# Mutational analysis of a nanobody against a Spirochaetales glutaredoxin

The target is a glutaredoxin from Spirochaetales.

Target sequence: MFDYVEYITVEGPNKNHDVEVYALSTCGFCKRALAFLRDQGISHRYIHVDLIPIEIKNKIKEALHDQFKEHVSFPFAVIDGKTTLIGFIESDWRKTLLDTK

Starting nanobody sequence: QVQLQESGGGLEQPGGSLRLSCATSGVTSSLYEVGWYRQAPGKQRELVATFSSGGITDYADFVEGRFTISRDNAKNTVYLQMNGLRPEDTAVYYCHALVPRGSRRVLRQYWGQGTQVTVSS

The two are predicted to dock like this:
Amino acid sequence: MFDYVEYITVEGPNKNHDVEVYALSTCGFCKRALAFLRDQGISHRYIHVDLIPIEIKNKIKEALHDQFKEHVSFPFAVIDGKTTLIGFIESDWRKTLLDTK
Amino acid sequence: QVQLQESGGGLEQPGGSLRLSCATSGVTSSLYEVGWYRQAPGKQRELVATFSSGGITDYADFVEGRFTISRDNAKNTVYLQMNGLRPEDTAVYYCHALVPRGSRRVLRQYWGQGTQVTVSS
Repeated sequence: MFDYVEYITVEGPNKNHDVEVYALSTCGFCKRALAFLRDQGISHRYIHVDLIPIEIKNKIKEALHDQFKEHVSFPFAVIDGKTTLIGFIESDWRKTLLDTK
Repeated sequence: QVQLQESGGGLEQPGGSLRLSCATSGVTSSLYEVGWYRQAPGKQRELVATFSSGGITDYADFVEGRFTISRDNAKNTVYLQMNGLRPEDTAVYYCHALVPRGSRRVLRQYWGQGTQVTVSS
């Protein structure tokens, strides 16, 4: 979503959504969210915002808040550039990423 | 061409120990991450432990210090030392790897076939 962010992409067979995750490397819920995506074969890209310069982290947090009008906490996922998932609640992630209508 | 082969599963008593091995082959660049997941009957597969490039290890909360992941680069093998086994550790254990595809920013996933660990009550 942001050109100045060097995301890491994990390929998977499920490419139904554009999945983008902002995470902290030491956060248990972030680890569980990323593991869920990998287990479900969901293609995604992510960045650990605590491992990049603080100026870039702050720019990301401000941009996410301004675009989605959400308090930024982690994991923060952006789905298809418009829907947000904040925190790891497996049932919400399943509904958004695996349910079809 | 990347292949992951698990071994070392078996039957153990509560409080016992097992050492799982994951032999990796066909990797022409460094592994980005390798780790273990487990799947108990009727449950979803869940993360157990990871070993990332740079030697950083990480564990799921339920491990509670009982398991240790390690890597022998000379043998291209990753180990999971499992101590203090409990009946709820009964599951198929899968090796999982993230391997760069050209760029270090694009990773492919690989899974092993799994090895059964059974802890009798």

All structures are computed, and every change in binding reflects a prediction of interface quality, not a measurement.

## 1. p.Tyr32Phe and p.Tyr59Asn

The first design combines p.Tyr32Phe in CDR1 with p.Tyr59Asn in CDR2 (numbering is sequential along each chain). Nanobody Tyr32 only grazes target Ile8 and Tyr46, while Tyr59 has no persistent contact. Predicted affinity rises, and this design becomes the template for further mutations. Phe32 rests against Ile8, and Asn59 remains out of contact. Losing the hydroxyl may suit the ring to its nonpolar neighbour, although neither mutation is tested alone.

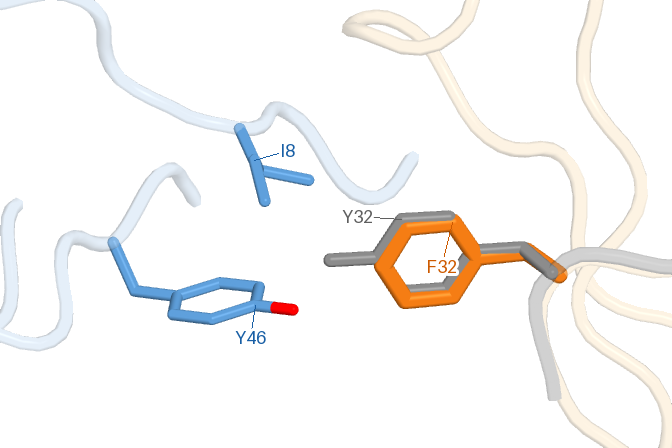
Position 32 with p.Tyr32Phe, near target Ile8 and Tyr46, showing the old side chain in gray, the new in orange and target residues in blue. Here and below, any dashes link polar atoms that lie close in one sampled model; the text goes by what most predictions agree on, which may be fewer bonds.

## 2. p.Leu98Pro and p.Leu107Ile

Both mutations lie in CDR3. Leu98 brushes target Val10 and Arg38, whereas Leu107 lies against target Ile8 and Val10 and forms main-chain hydrogen bonds with Thr9 and Glu11. The pair is predicted to be severely damaging. No reliable binding mode emerges. Proline constrains the backbone and isoleucine branches close to it, so either could disturb the loop's pairing with the target strand.

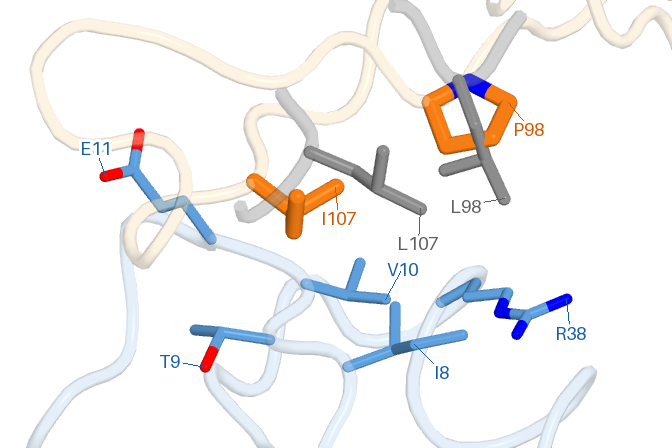
The mutations p.Leu98Pro and p.Leu107Ile, superposed on the template's pose beside target Ile8 to Glu11 and Arg38.

## 3. p.Phe32Leu and p.Arg105Trp

Here p.Phe32Leu removes the ring touching target Ile8. In CDR3, p.Arg105Trp replaces an arginine that lies along target Glu6, forming a salt bridge and a hydrogen bond to its backbone, and that pairs with Thr9 through the main chain. The calculation strongly disfavors this design. The nanobody cannot be placed with confidence, leaving the two contributions unresolved.

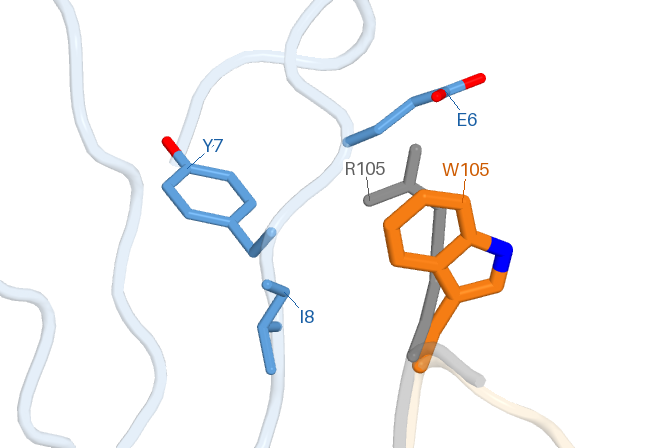
The site of p.Arg105Trp, with target Glu6, Tyr7 and Ile8.

## 4. p.Arg105Gly

With p.Arg105Gly, the nanobody loses the whole side chain that engages target Glu6. Predicted affinity is essentially unchanged, and the template is retained. Gly105 keeps the backbone hydrogen bond to target Thr9, while the nanobody's Arg104 takes up a salt bridge with Glu6, which may compensate.

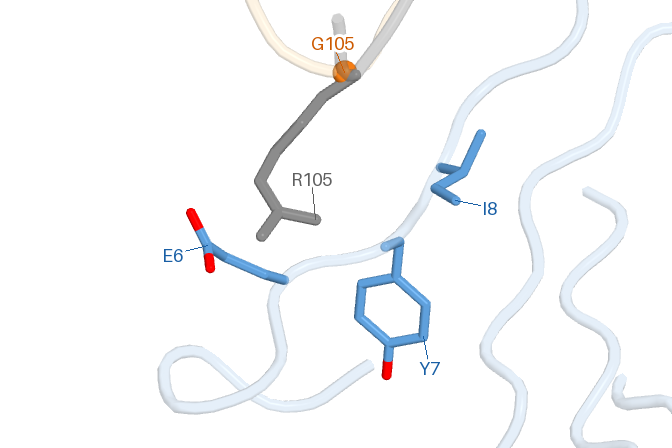
Target Glu6, Tyr7 and Ile8 around p.Arg105Gly.

## 5. p.Leu107Ile

Applied alone, p.Leu107Ile exchanges the leucine lying on target Ile8 and Val10 for its isomer. Predicted affinity falls sharply. The complex has no dependable arrangement, so this mutation could by itself account for design 2. Since size and hydrophobicity are conserved, the position probably selects for shape.

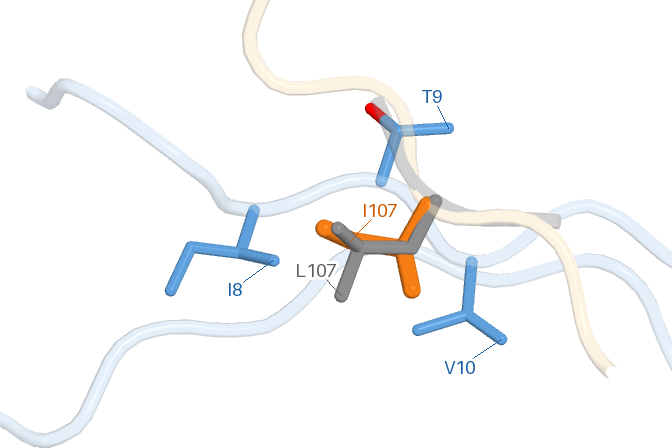
The mutation p.Leu107Ile opposite target Ile8, Thr9 and Val10.

## 6. p.Arg105Gly and p.Leu107Ala

This design pairs p.Arg105Gly with p.Leu107Ala, truncating the side chains that meet target Glu6 and target Ile8 and Val10, respectively. It underperforms badly in silico. Both positions keep their backbone hydrogen bonds, nanobody Arg104 reaches Glu6, and nanobody Leu98 settles against Val10, but Ala107 loses the hydrophobic contacts. Because Gly105 alone is tolerated, the missing leucine is the likely cause, suggesting that backbone pairing is insufficient.

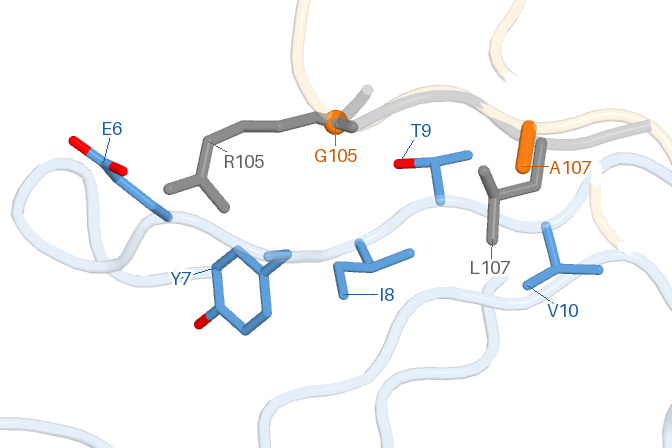
The mutations p.Arg105Gly and p.Leu107Ala along target residues Glu6 to Val10.

## 7. p.Phe32Val and p.Val106Ser

The mutation p.Phe32Val shrinks the residue touching target Ile8, and p.Val106Ser replaces a CDR3 valine resting on target Glu11. The calculation disfavors the combination. Val32 has no lasting contact, and Ser106 only skims target Thr9. Either loss of packing could be responsible.

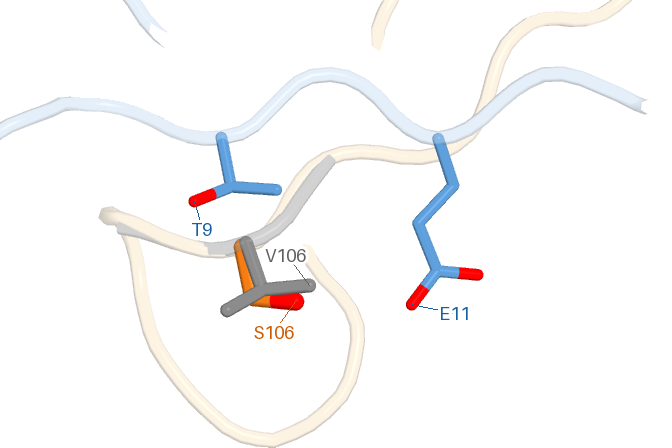
The site of p.Val106Ser, with target Thr9 and Glu11.

## 8. p.Leu98Tyr

Nanobody Leu98, in marginal contact with target Val10 and Arg38, gains an aromatic ring through p.Leu98Tyr. A large drop in predicted affinity follows. No credible docked structure results. The leucine's sparse contacts do not explain this, although it may occupy a confined space or support the CDR3 fold.

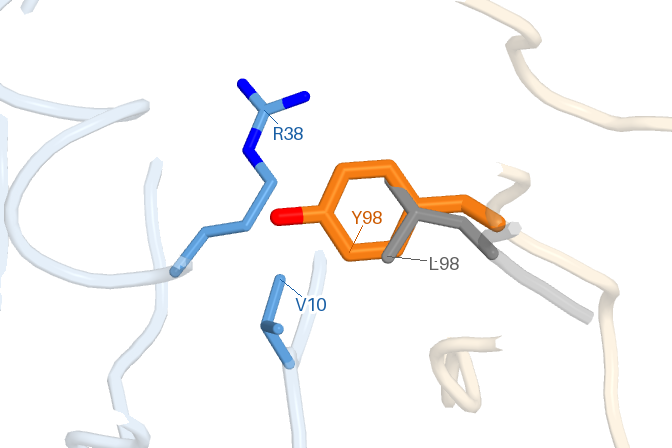
Target Val10 and Arg38 beside p.Leu98Tyr.

## 9. p.Leu98Tyr and p.Gln109Gly

Here p.Leu98Tyr is joined by p.Gln109Gly. Like Leu98, Gln109 in CDR3 meets target Val10 and Arg38, but more closely, and it also hydrogen-bonds to the backbone of target Glu11. The design is strongly disfavored by the calculation. Its placement is again uncertain: removing the glutamine side chain does not rescue Tyr98, and the glycine's own effect cannot be read.

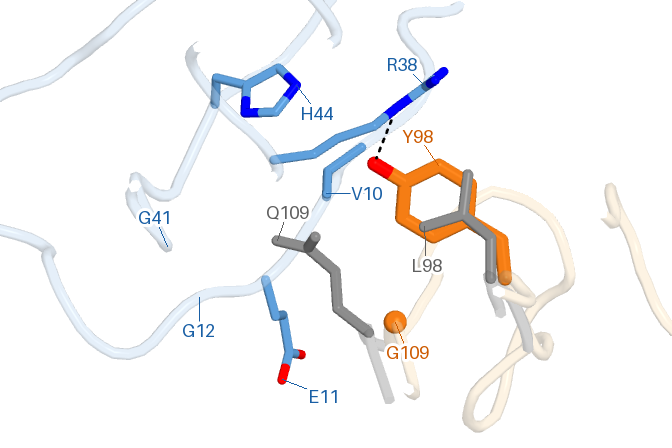
The mutations p.Leu98Tyr and p.Gln109Gly among target Val10, Glu11, Gly12, Arg38, Gly41 and His44.

## 10. p.Glu33His

In CDR1, p.Glu33His replaces the glutamate that forms a salt bridge with Arg38 on a target helix. Predicted affinity falls steeply. His33 makes no stable contact, although nanobody Tyr37 now hydrogen-bonds to Arg38 and nanobody Leu98 leans on it. These gains apparently cannot replace the negative charge.

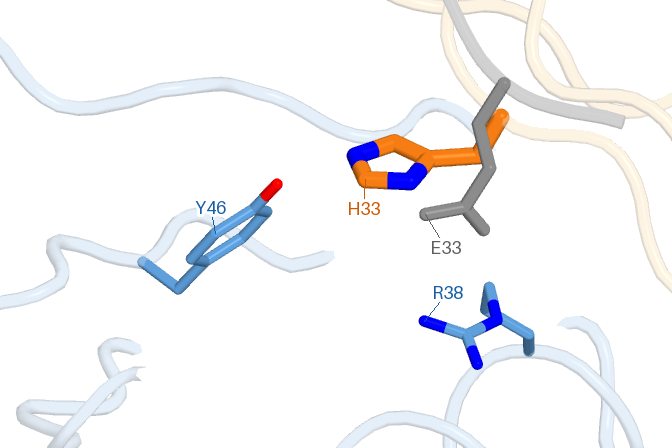
The site of p.Glu33His, with target Arg38 and Tyr46.

## 11. p.Glu33Tyr

The same salt-bridging glutamate gives way to a larger, neutral side chain in p.Glu33Tyr. This design greatly underperforms the template in silico. Tyr33 both touches and hydrogen-bonds to target Arg38, and nanobody Tyr37 and Leu98 make the same new contacts as in design 10. Both results suggest that Arg38 needs an opposite charge more than additional neighbours.

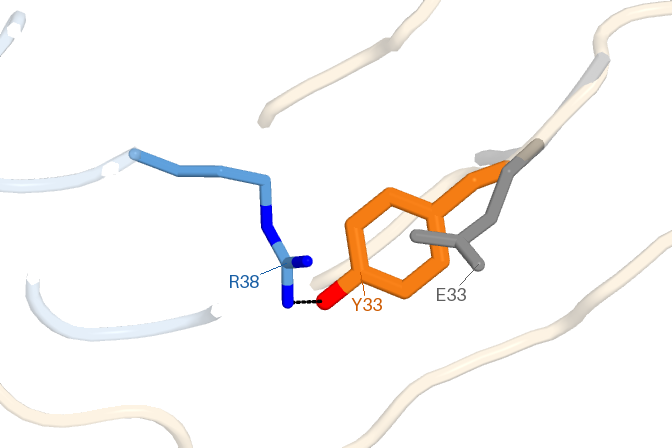
The mutation p.Glu33Tyr facing target Arg38.

## 12. p.Gln109Glu

The mutation p.Gln109Glu preserves the shape of the residue that contacts target Val10, Arg38 and the Glu11 backbone, but makes it acidic. It is predicted to be highly damaging. The binding geometry becomes indeterminate. Unlike the amide, a carboxylate cannot donate a hydrogen bond to a backbone carbonyl, and it may also be repelled by Glu11.

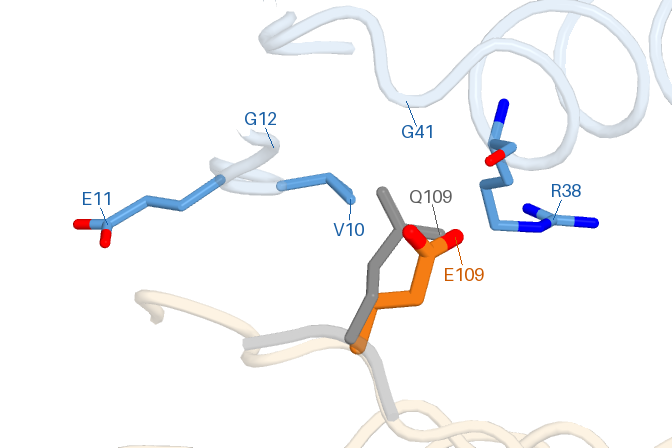
Target Val10, Glu11, Gly12, Arg38 and Gly41 around p.Gln109Glu.

## 13. p.Val106Thr

In p.Val106Thr, a hydroxyl replaces one methyl group of the valine resting on target Glu11. The change is predicted to be tolerated, without a gain, so the template stands. Thr106 preserves the contact that serine loses in design 7, suggesting that a branched shape matters more here than polarity.

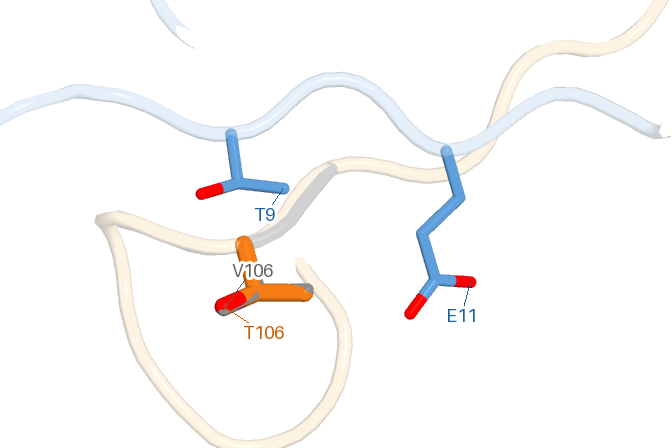
The mutation p.Val106Thr beside target Thr9 and Glu11.

## 14. p.Arg105Met

With p.Arg105Met, the salt-bridge partner of target Glu6 becomes a long, uncharged residue. The calculation rates this about level with the template, which is kept. Met105 lies against target Glu6 and Ile8 and retains the backbone bond to Thr9. As with glycine, the charge at this position appears dispensable.

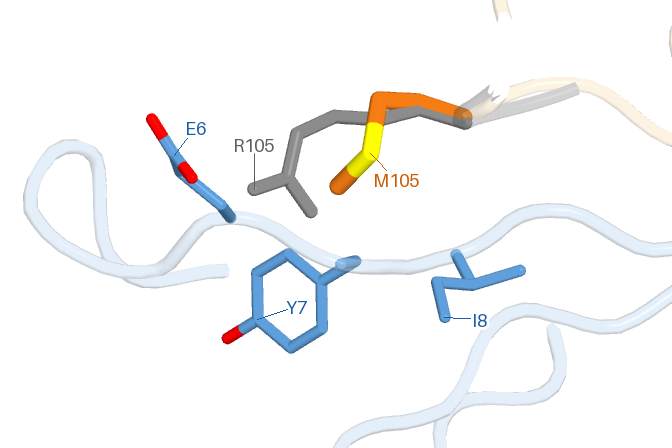
The site of p.Arg105Met, with target Glu6, Tyr7 and Ile8.

## 15. p.Phe32Val and p.Arg108Glu

This design combines p.Phe32Val, at the contact with target Ile8, and p.Arg108Glu, which reverses a CDR3 charge paired with target Glu11. Predicted affinity falls. Neither new residue holds a contact with the target. The decline shared with design 7 points toward Val32, but that mutation is never isolated, and the lost salt bridge may also contribute.

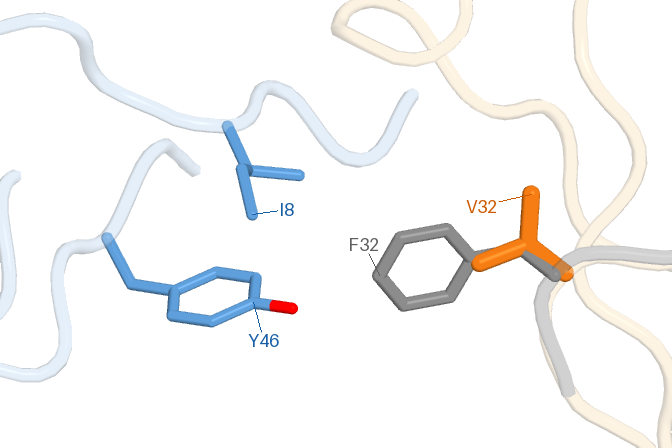
Target Ile8 and Tyr46 near p.Phe32Val.

## 16. p.Leu98Arg

The mutation p.Leu98Arg introduces a positive charge where leucine lightly touches target Val10 and Arg38. The design underperforms by a wide margin in silico. No trustworthy complex is obtained. Repulsion from Arg38 is possible, but neutral tyrosine fares similarly, so poor accommodation of larger side chains is the more general inference.

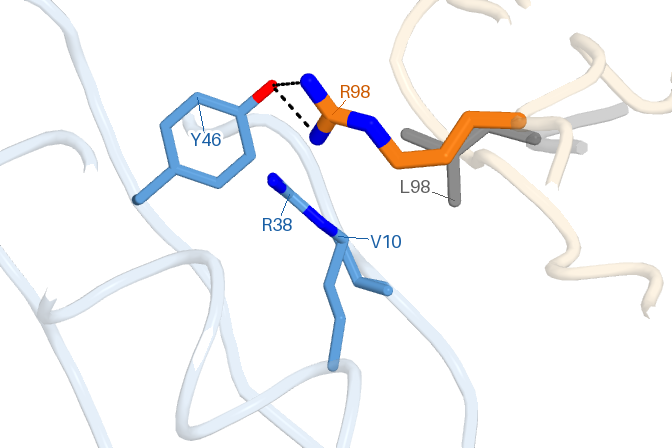
The site of p.Leu98Arg, with target Val10, Arg38 and Tyr46.

## 17. p.Phe32Trp

In p.Phe32Trp, the ring lying against target Ile8 is enlarged. Predicted affinity holds roughly steady, and the template keeps phenylalanine. Trp32 maintains the Ile8 contact, so there seems to be room for a larger aromatic group but no benefit from it.

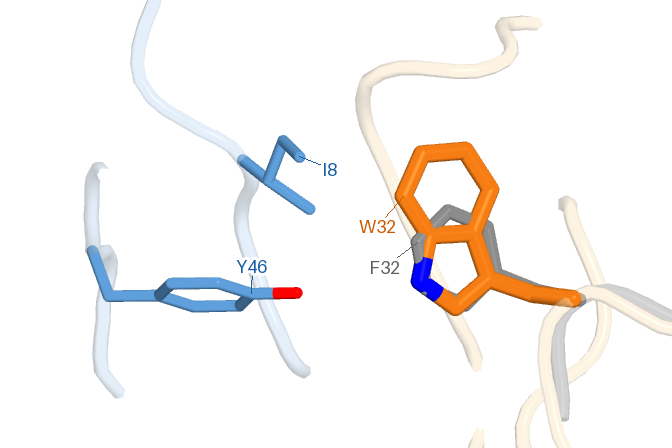
The mutation p.Phe32Trp beside target Ile8 and Tyr46.

## 18. p.Asp58Tyr

In CDR2, p.Asp58Tyr removes an aspartate that forms a salt bridge with Lys31 on a target helix. The design outperforms the template in silico and replaces it. Tyr58 lies against Lys31. A ring covering the lysine's hydrocarbon chain may be worth more than an ion pair that competes with water.

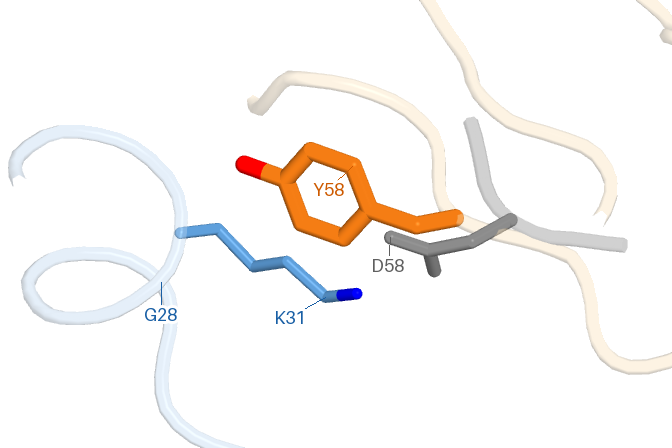
The site of p.Asp58Tyr, with target Gly28 and Lys31.

## 19. p.Arg105Trp

On the new template, p.Arg105Trp alone replaces the arginine that engages target Glu6 and pairs with the Thr9 backbone. The calculation disfavors it, and arginine stays. Trp105 touches target Glu6 and Ile8 and keeps the backbone bond, while nanobody Arg45 gains packing against target Asp39. These contacts resemble those of the tolerated methionine and do not explain the decline, though the rigid ring may strain the loop.

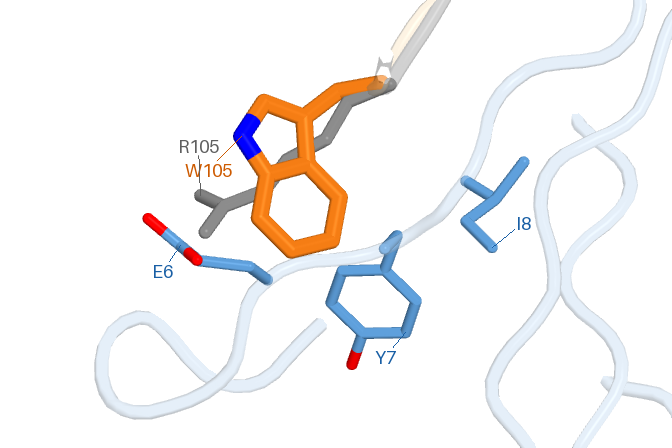
Target Glu6, Tyr7 and Ile8 around p.Arg105Trp.

## The resulting nanobody

Design 18 is the best overall, carrying p.Tyr32Phe, p.Asp58Tyr and p.Tyr59Asn. Its interface is confidently modelled, and its predicted affinity is far above that of the starting nanobody.

Final sequence: QVQLQESGGGLEQPGGSLRLSCATSGVTSSLFEVGWYRQAPGKQRELVATFSSGGITYNADFVEGRFTISRDNAKNTVYLQMNGLRPEDTAVYYCHALVPRGSRRVLRQYWGQGTQVTVSS

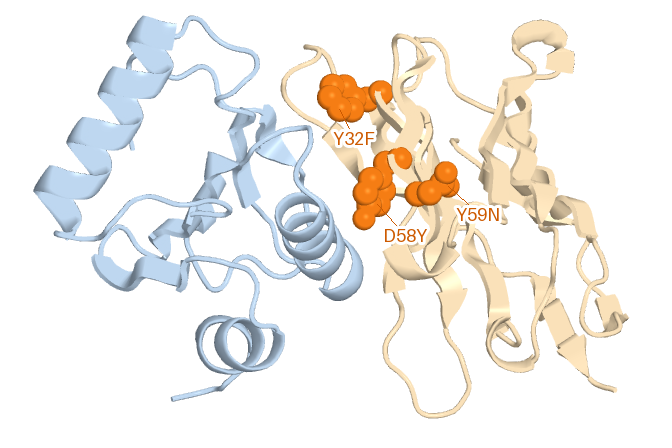
The final complex, with the target in pale blue, the nanobody in pale orange and side chains that differ from the start as orange spheres.

## What the target asks of a binder

The predictions favor a CDR3 that pairs with the target strand at Thr9 and Glu11, with leucine at binder position 107 covering target Ile8 and Val10. They also favor glutamate at 33 opposite target Arg38, glutamine at 109 and leucine at 98. Tyrosine is preferred to aspartate at 58, against target Lys31, and phenylalanine or tryptophan suits 32, against Ile8. Position 106 accepts valine or threonine, and 105 accepts arginine, glycine or methionine.

Other modelled contacts are not tested individually. Binder Arg101 and Arg108 pair with target Glu11, and binder His96 touches target Arg38. In the framework, Tyr37 and Leu47 meet target Ala35, Arg45 and Trp111 meet target Asp39, and Gln44 hydrogen-bonds to target Arg94.

The calculations argue most strongly against isoleucine or alanine at binder position 107, larger residues at 98, an acid at 109 and loss of the acid at 33. Tryptophan at 105 is also disfavored, as are smaller aliphatic residues at 32, although the latter appear only alongside other mutations.